Interviewer: The target is a DUF1330 domain-containing protein from Alphaproteobacteria: MAAYVVVVTGAISDPTLMNQYKEQARELLAEQGVSFMAGPVVAEILEGSPPNGAVIIRFETLKQAQDWYRSDEYQKLAPMRLAASSSTAFILEGP

The starting nanobody, numbered sequentially, is: ELQLVESGGGLVQAGGSLTVSCAASGFTSNIWFMGWSRQAPGKERELVAAIWSDGDLLYADTVKGRFTISRDNAKNTLYLQMNSLKPEDTAMYYCAAIQQRNIGGQYRATKYWGQGTQVTVSG

Computed backbone of the complex, before any changes:
């Protein structure tokens, strides 16, 4: 069962910090050989309040997704995103 | 619930110094990030300093060498020592904390803000 880390970015209150987070996250993902399965640009808003972006990252297992999010490297970055924006993150399972 | 209360704001002359404090109370375990953000009228919010639970630090370029963040874990209090203050430092200063809690077997990160303390630099 694969696992999908989903991050949805709402309002950005600190754009400078958010840009710093995005740059460092991009560099970390590149070092890890991890790419987005989808996003970050929203192709079309179908209903509701538009997000400022969303990403989906696929992992082979739930444990791999959990370990990635909880890694020391990513845990240095996640607080920057949380301080700079109203965002949510969660894990889904699927094929 | 974690609560954050800032204090120590006030009016200070350019070139002066001021320390603001943030007291954390309530459920204070597992705070992995604390920081100070500021916002002046008509401006966007700016994180000026932060400290992680392992002691790592972050400073905005606009305050490097002038501001020092520190944390007293025994008192659950975050400090921001501001030196060489400029009129551009005038803002409402907000304390932020990010806490990771185990709720029903799930780890959740929750963000908390204080209500802020005003710092005004004249001259």
């Amino acid at each position: 069962m694969a696992a999908y880390v989903v991050v949805v970015t709402g309002a950005i209150s600190d754009p400078t910090l958010m840009n710093q987070y995005k740059e460092q996250a991009r560099e970390l993902l590149a070092e890890q050989g991890v790419s987005f399965m989808a996003g970050p640009v929203v192709a079309e808003i179908l209903e509701g309040s538009p997000p400022n972006g969303a990403v989906i990252i696929r992992f082979e297992t739930l444990k791999q997704a959990q370990d990635w999010y909880r890694s020391d490297e990513y845990q240095k970055l996640a607080p920057m995103r949380l301080a700079a924006s109203s965002s949510t993150a969660f894990i889904l399972e699927g094929p | 619930e974690l609560q954050l209360v800032e204090s120590g704001g006030g009016l200070v002359q350019a070139g002066g110094s001021l320390t603001v404090s943030c007291a954390a109370s309530g459920f204070t375990s597992n705070i992995w990030f604390m920081g100070w953000s500021r916002q002046a009228p008509g401006k966007e919010r700016e994180l000026v300093a932060a400290i992680w639970s392992d002691g790592d630090l972050l400073y905005a370029d606009t305050v490097k060498g002038r501001f020092t963040i520190s944390r007293d874990n025994a008192k659950n209090t975050l400090y921001l020592q501001m030196n060489s203050l400029k009129p551009e430092d005038t803002a409402m200063y907000y304390c932020a904390a990010i806490q990771q809690r185990n709720i029903g077997g799930q780890y959740r990160a929750t963000k908390y803000w204080g209500q802020g303390t005003q710092v005004t630099v004249s001259g």

Designer: Every structure and binding outcome here is a computational prediction, not a measurement.

Interviewer: Which direction does affinity move with Y107E?

Designer: Nowhere; it is predicted to stay put. In the binder's CDR3 loop, Y107 rests against target R70, which glutamate only grazes. The opposite charges form no salt bridge, and the parent sequence keeps tyrosine.

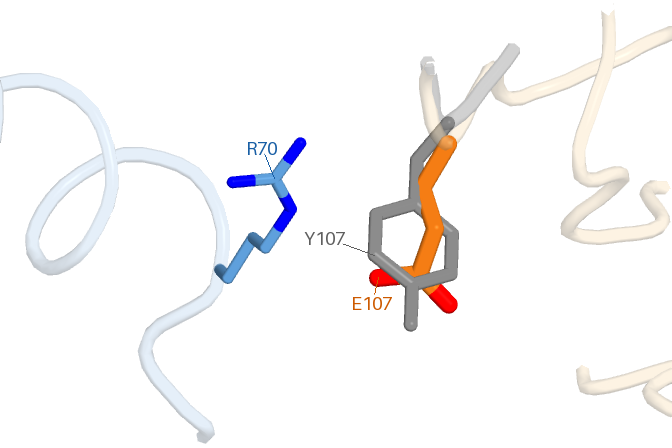
Y107E beside target R70, with the old side chain gray, the new one orange and target residues blue. Dashes in these pictures mark polar contacts in a single prediction; the text counts only contacts that most of the models share.

Interviewer: Should D54Y go into the affinity-maturation round?

Designer: No; it seems to undermine predicted binding severely. D54 in CDR2 forms a salt bridge with target K76. With tyrosine, the candidate has no reliable binding position, perhaps because a bulky, neutral ring cannot replace that charge pair.

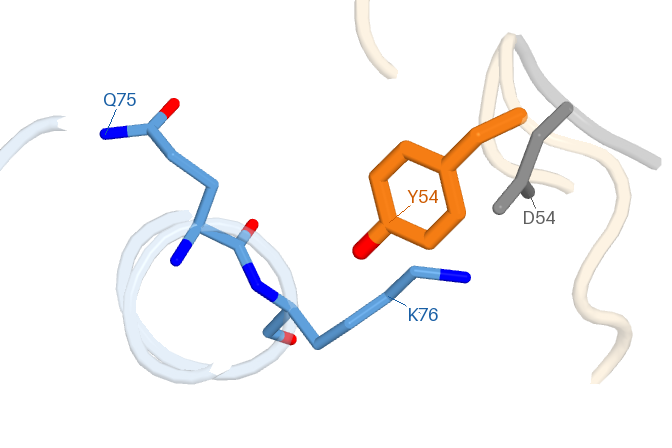
D54Y overlaid on the parent sequence's pose, with target Q75 and K76.

Interviewer: Does D54E make this a better binder?

Designer: No, a far worse one, as modelled. Glutamate keeps the charge that pairs with target K76, yet the complex becomes uncertain. It is one carbon longer, so reach probably matters as well as charge.

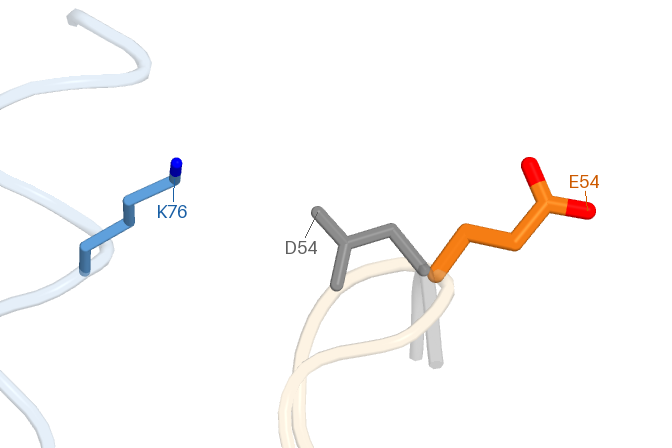
D54E with target K76.

Interviewer: Up, down or flat: how does K111W affect binding?

Designer: Sharply down, in the prediction. K111 in CDR3 hydrogen-bonds to the backbone of target L82 and S85 and lies against L82. Tryptophan leaves no convincing pose, suggesting that the site suits a slender chain whose tip donates hydrogen bonds.

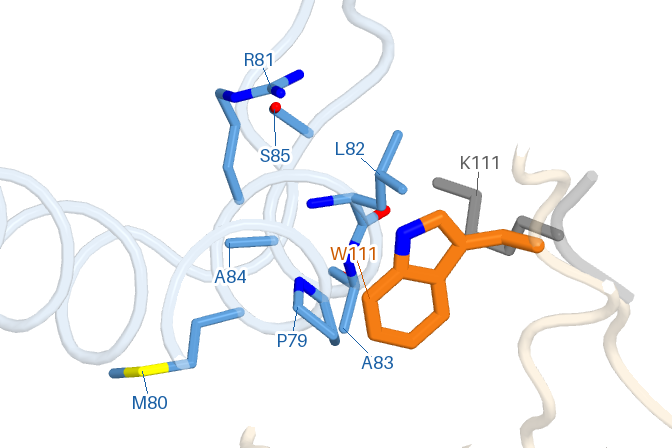
K111W overlaid on the parent sequence's pose, with target residues P79 through S85.

Interviewer: Which way does affinity move with W32L?

Designer: Steeply downward, by prediction. W32 in CDR1 presses against target Q75 and P79, while leucine hardly reaches either. Elsewhere, binder D56 gains packing against target K76, but framework R45 loses its backbone hydrogen bond to target S13, so the cost may extend beyond the loop.

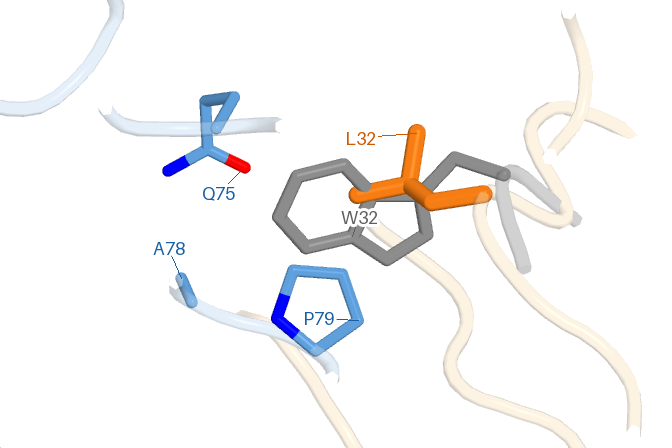
W32L with target Q75, A78 and P79.

Interviewer: Does Q100R belong in the maturation round?

Designer: It's optional; predicted binding seems unaffected. Q100 in CDR3 only brushes target Q75, whereas arginine packs against it and adds a hydrogen bond. The added contact brings no evident benefit, so glutamine stays.

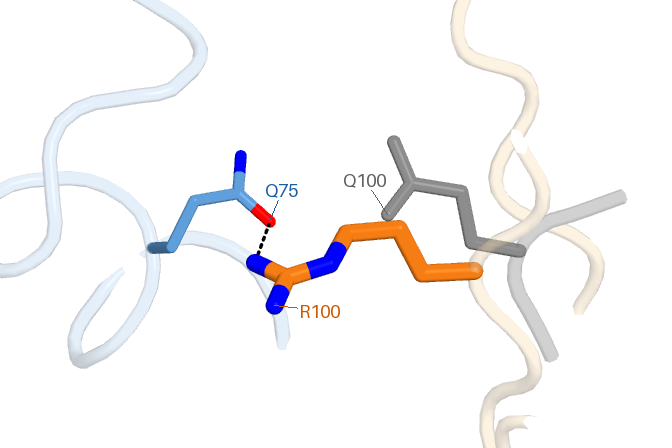
Q100R with target Q75.

Interviewer: Is the binder better with D56K?

Designer: No, it is predicted to be much worse. D56 in CDR2 joins D54 in forming salt bridges with target K76. Lysine gives no dependable pose, plausibly because it turns attraction into repulsion.

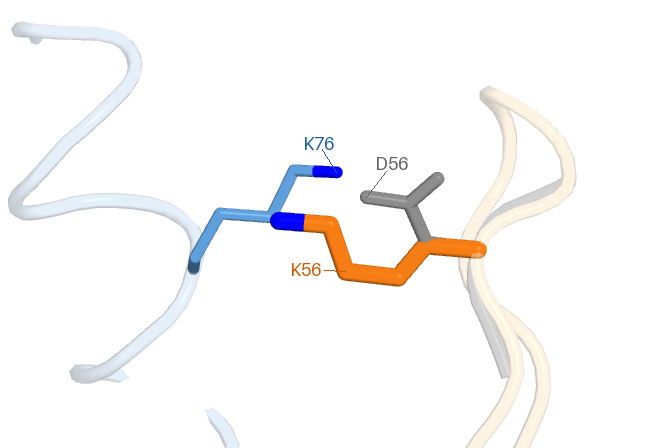
D56K overlaid on the parent sequence's pose, with target K76.

Interviewer: Up, down or flat for W32I?

Designer: Up, as computed, and this candidate becomes the parent sequence. Isoleucine gives up tryptophan's packing against target Q75 but holds on to P79. Leucine is the same size and keeps little of that contact, so isoleucine's branching near the backbone may fit the proline ring better here.

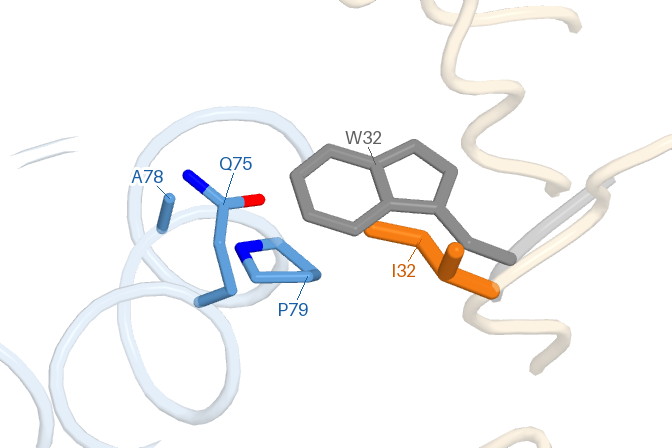
W32I with target Q75, A78 and P79.

Interviewer: Where does I98N take the affinity?

Designer: Far downward, according to the prediction. I98 in CDR3 nestles against target P79 and L82, both nonpolar. Asparagine leaves the binder's placement unresolved, probably because a polar amide suits that greasy patch poorly.

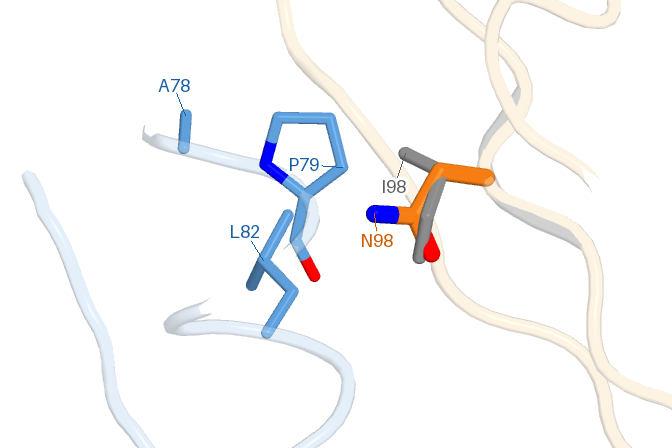
I98N overlaid on the parent sequence's pose, with target A78, P79 and L82.

Interviewer: Should F33M go forward for maturation?

Designer: No; it is expected to weaken binding greatly. F33 in CDR1 covers target P79 and A83, and methionine yields no trustworthy complex. Both side chains are hydrophobic, so the ring's flat, rigid shape may be what counts.

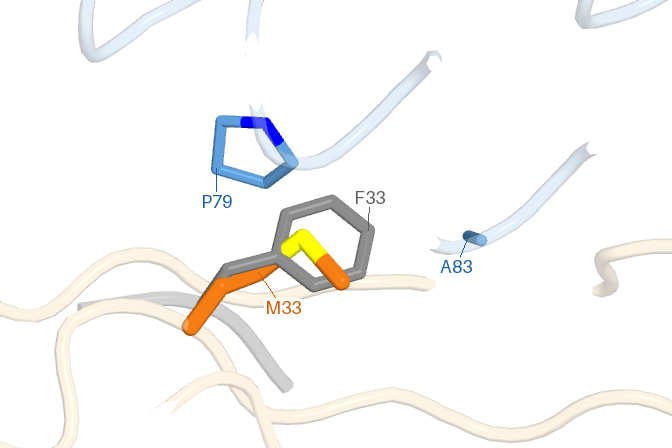
F33M with target P79 and A83.

Interviewer: Does I98H make a better binder?

Designer: No, a much poorer one in the model. Isoleucine's packing against target P79 and L82 gives way to an uncertain pose. Histidine and asparagine differ in shape but are both polar, which points to a need for nonpolar packing here.

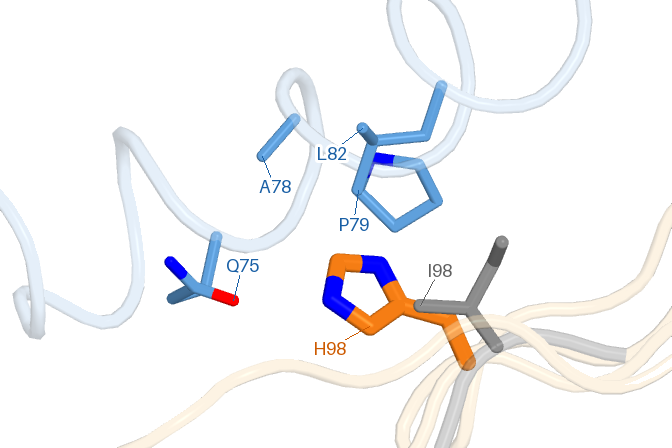
I98H with target Q75, A78, P79 and L82.

Interviewer: Is binding up, down or flat with W52L?

Designer: Predicted binding is well down. In the parent sequence, W52 of CDR2 lies against target K76 and M80 and hydrogen-bonds to the K76 backbone. Leucine offers neither the broad ring nor its hydrogen-bond donor, which may explain why no clear pose emerges.

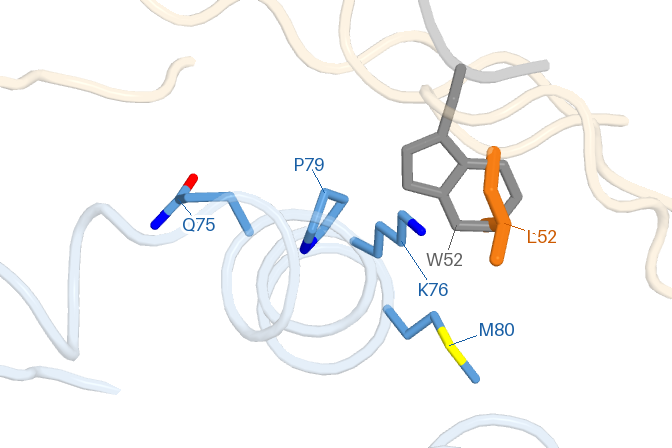
W52L with target Q75, K76, P79 and M80.

Interviewer: Which direction does affinity go with T110L?

Designer: Upward, as modelled, so it joins W32I in the parent sequence. Neither threonine nor leucine at this CDR3 position touches the target consistently, so the contacts don't explain the gain.

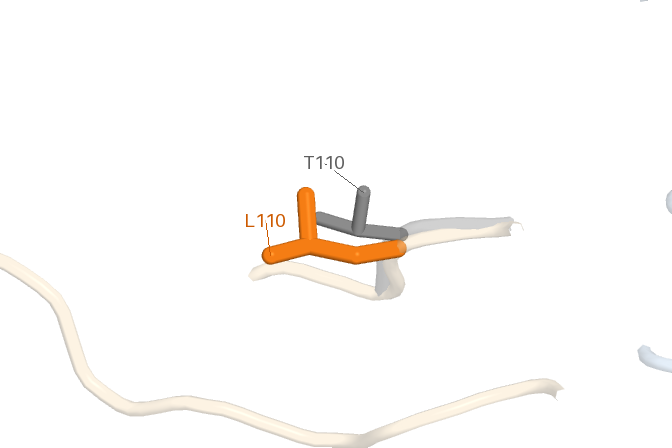
T110L, with no target residue near enough to draw.

Interviewer: Should A109L enter the maturation round?

Designer: Yes; it seems to boost predicted binding, and the parent sequence takes it on. A109 in CDR3 only skims target Y69 and L82, while leucine packs against Q75 and L82. Binder Y107 also gains packing against target Q75, though binder Q100 loses a hydrogen bond it has with that residue by this stage. The larger nonpolar side chain probably fills space that alanine leaves open.

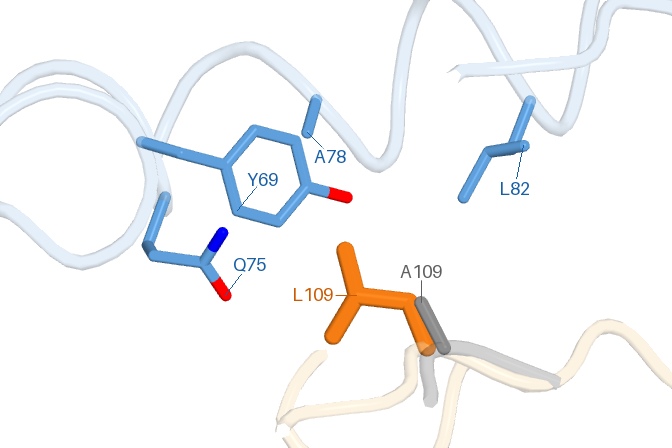
A109L with target Y69, Q75, A78 and L82.

Interviewer: Does N102D improve the binder?

Designer: No, it is predicted to be about the same. Neither residue at this CDR3 position makes lasting contact with the target, so the new charge has no obvious partner there. Asparagine stays.

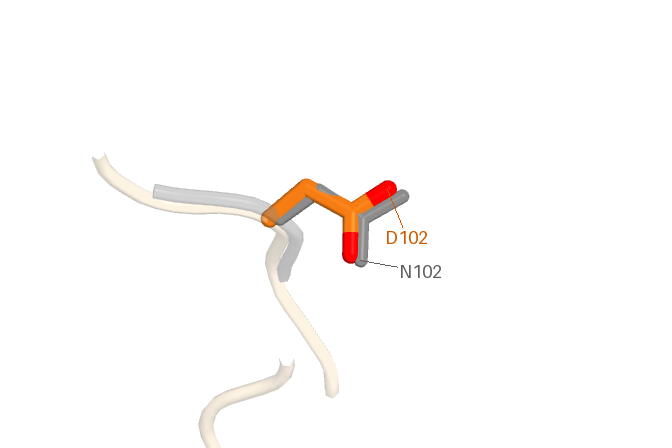
N102D, with no target residue near enough to draw.

Interviewer: Up, down or flat: what does I32L do to binding?

Designer: Flat, by prediction, so isoleucine stays. Leucine loses the packing against target P79 and just grazes Q75. That leucine is very costly in the starting sequence, yet tolerated here. Perhaps A109L/T110L makes the binder less reliant on position 32, though the contacts don't settle it.

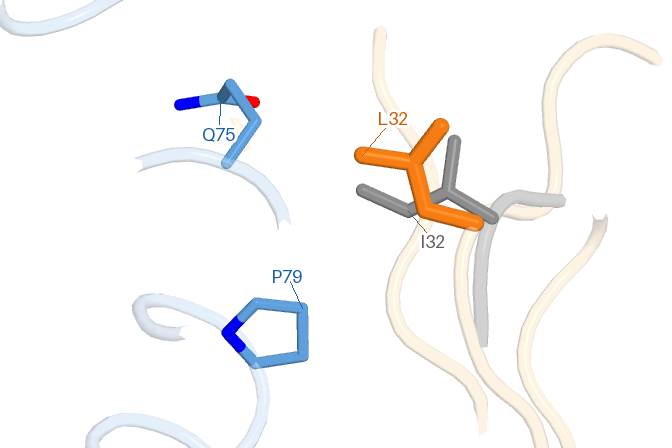
I32L with target Q75 and P79.

Interviewer: Which candidate is best overall?

Designer: The one carrying W32I/A109L/T110L. It is predicted to be far better than the start, with a confidently modelled interface: ELQLVESGGGLVQAGGSLTVSCAASGFTSNIIFMGWSRQAPGKERELVAAIWSDGDLLYADTVKGRFTISRDNAKNTLYLQMNSLKPEDTAMYYCAAIQQRNIGGQYRLLKYWGQGTQVTVSG

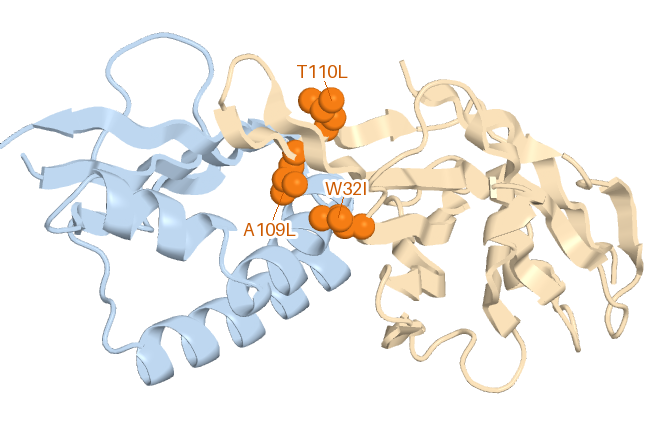
The whole final complex, target pale blue and binder pale orange, with the W32I/A109L/T110L side chains as orange spheres.

Interviewer: What does this target want from a binder?

Designer: The predictions favor nonpolar side chains against its helical surface around P79 and L82: isoleucine at binder position 32, phenylalanine at 33, isoleucine at 98 and leucine at 109. Around target K76, they favor short, acidic D54 and D56 beside the broad ring of W52. Binder K111 supplies hydrogen bonds to the target backbone at L82 and S85, and leucine is preferred at 110 for reasons that remain unclear. Framework E44, R45 and L47 meet the target between S13 and L17, though no candidate varies them.

The predictions argue against lengthening D54, reversing the charge at 56, putting polar residues at 98, removing the rings at 33 or 52, or putting a bulky ring at 111. Binder positions 100, 102 and 107 tolerate the changes tried, while the cost of leucine at 32 depends on the surrounding sequence.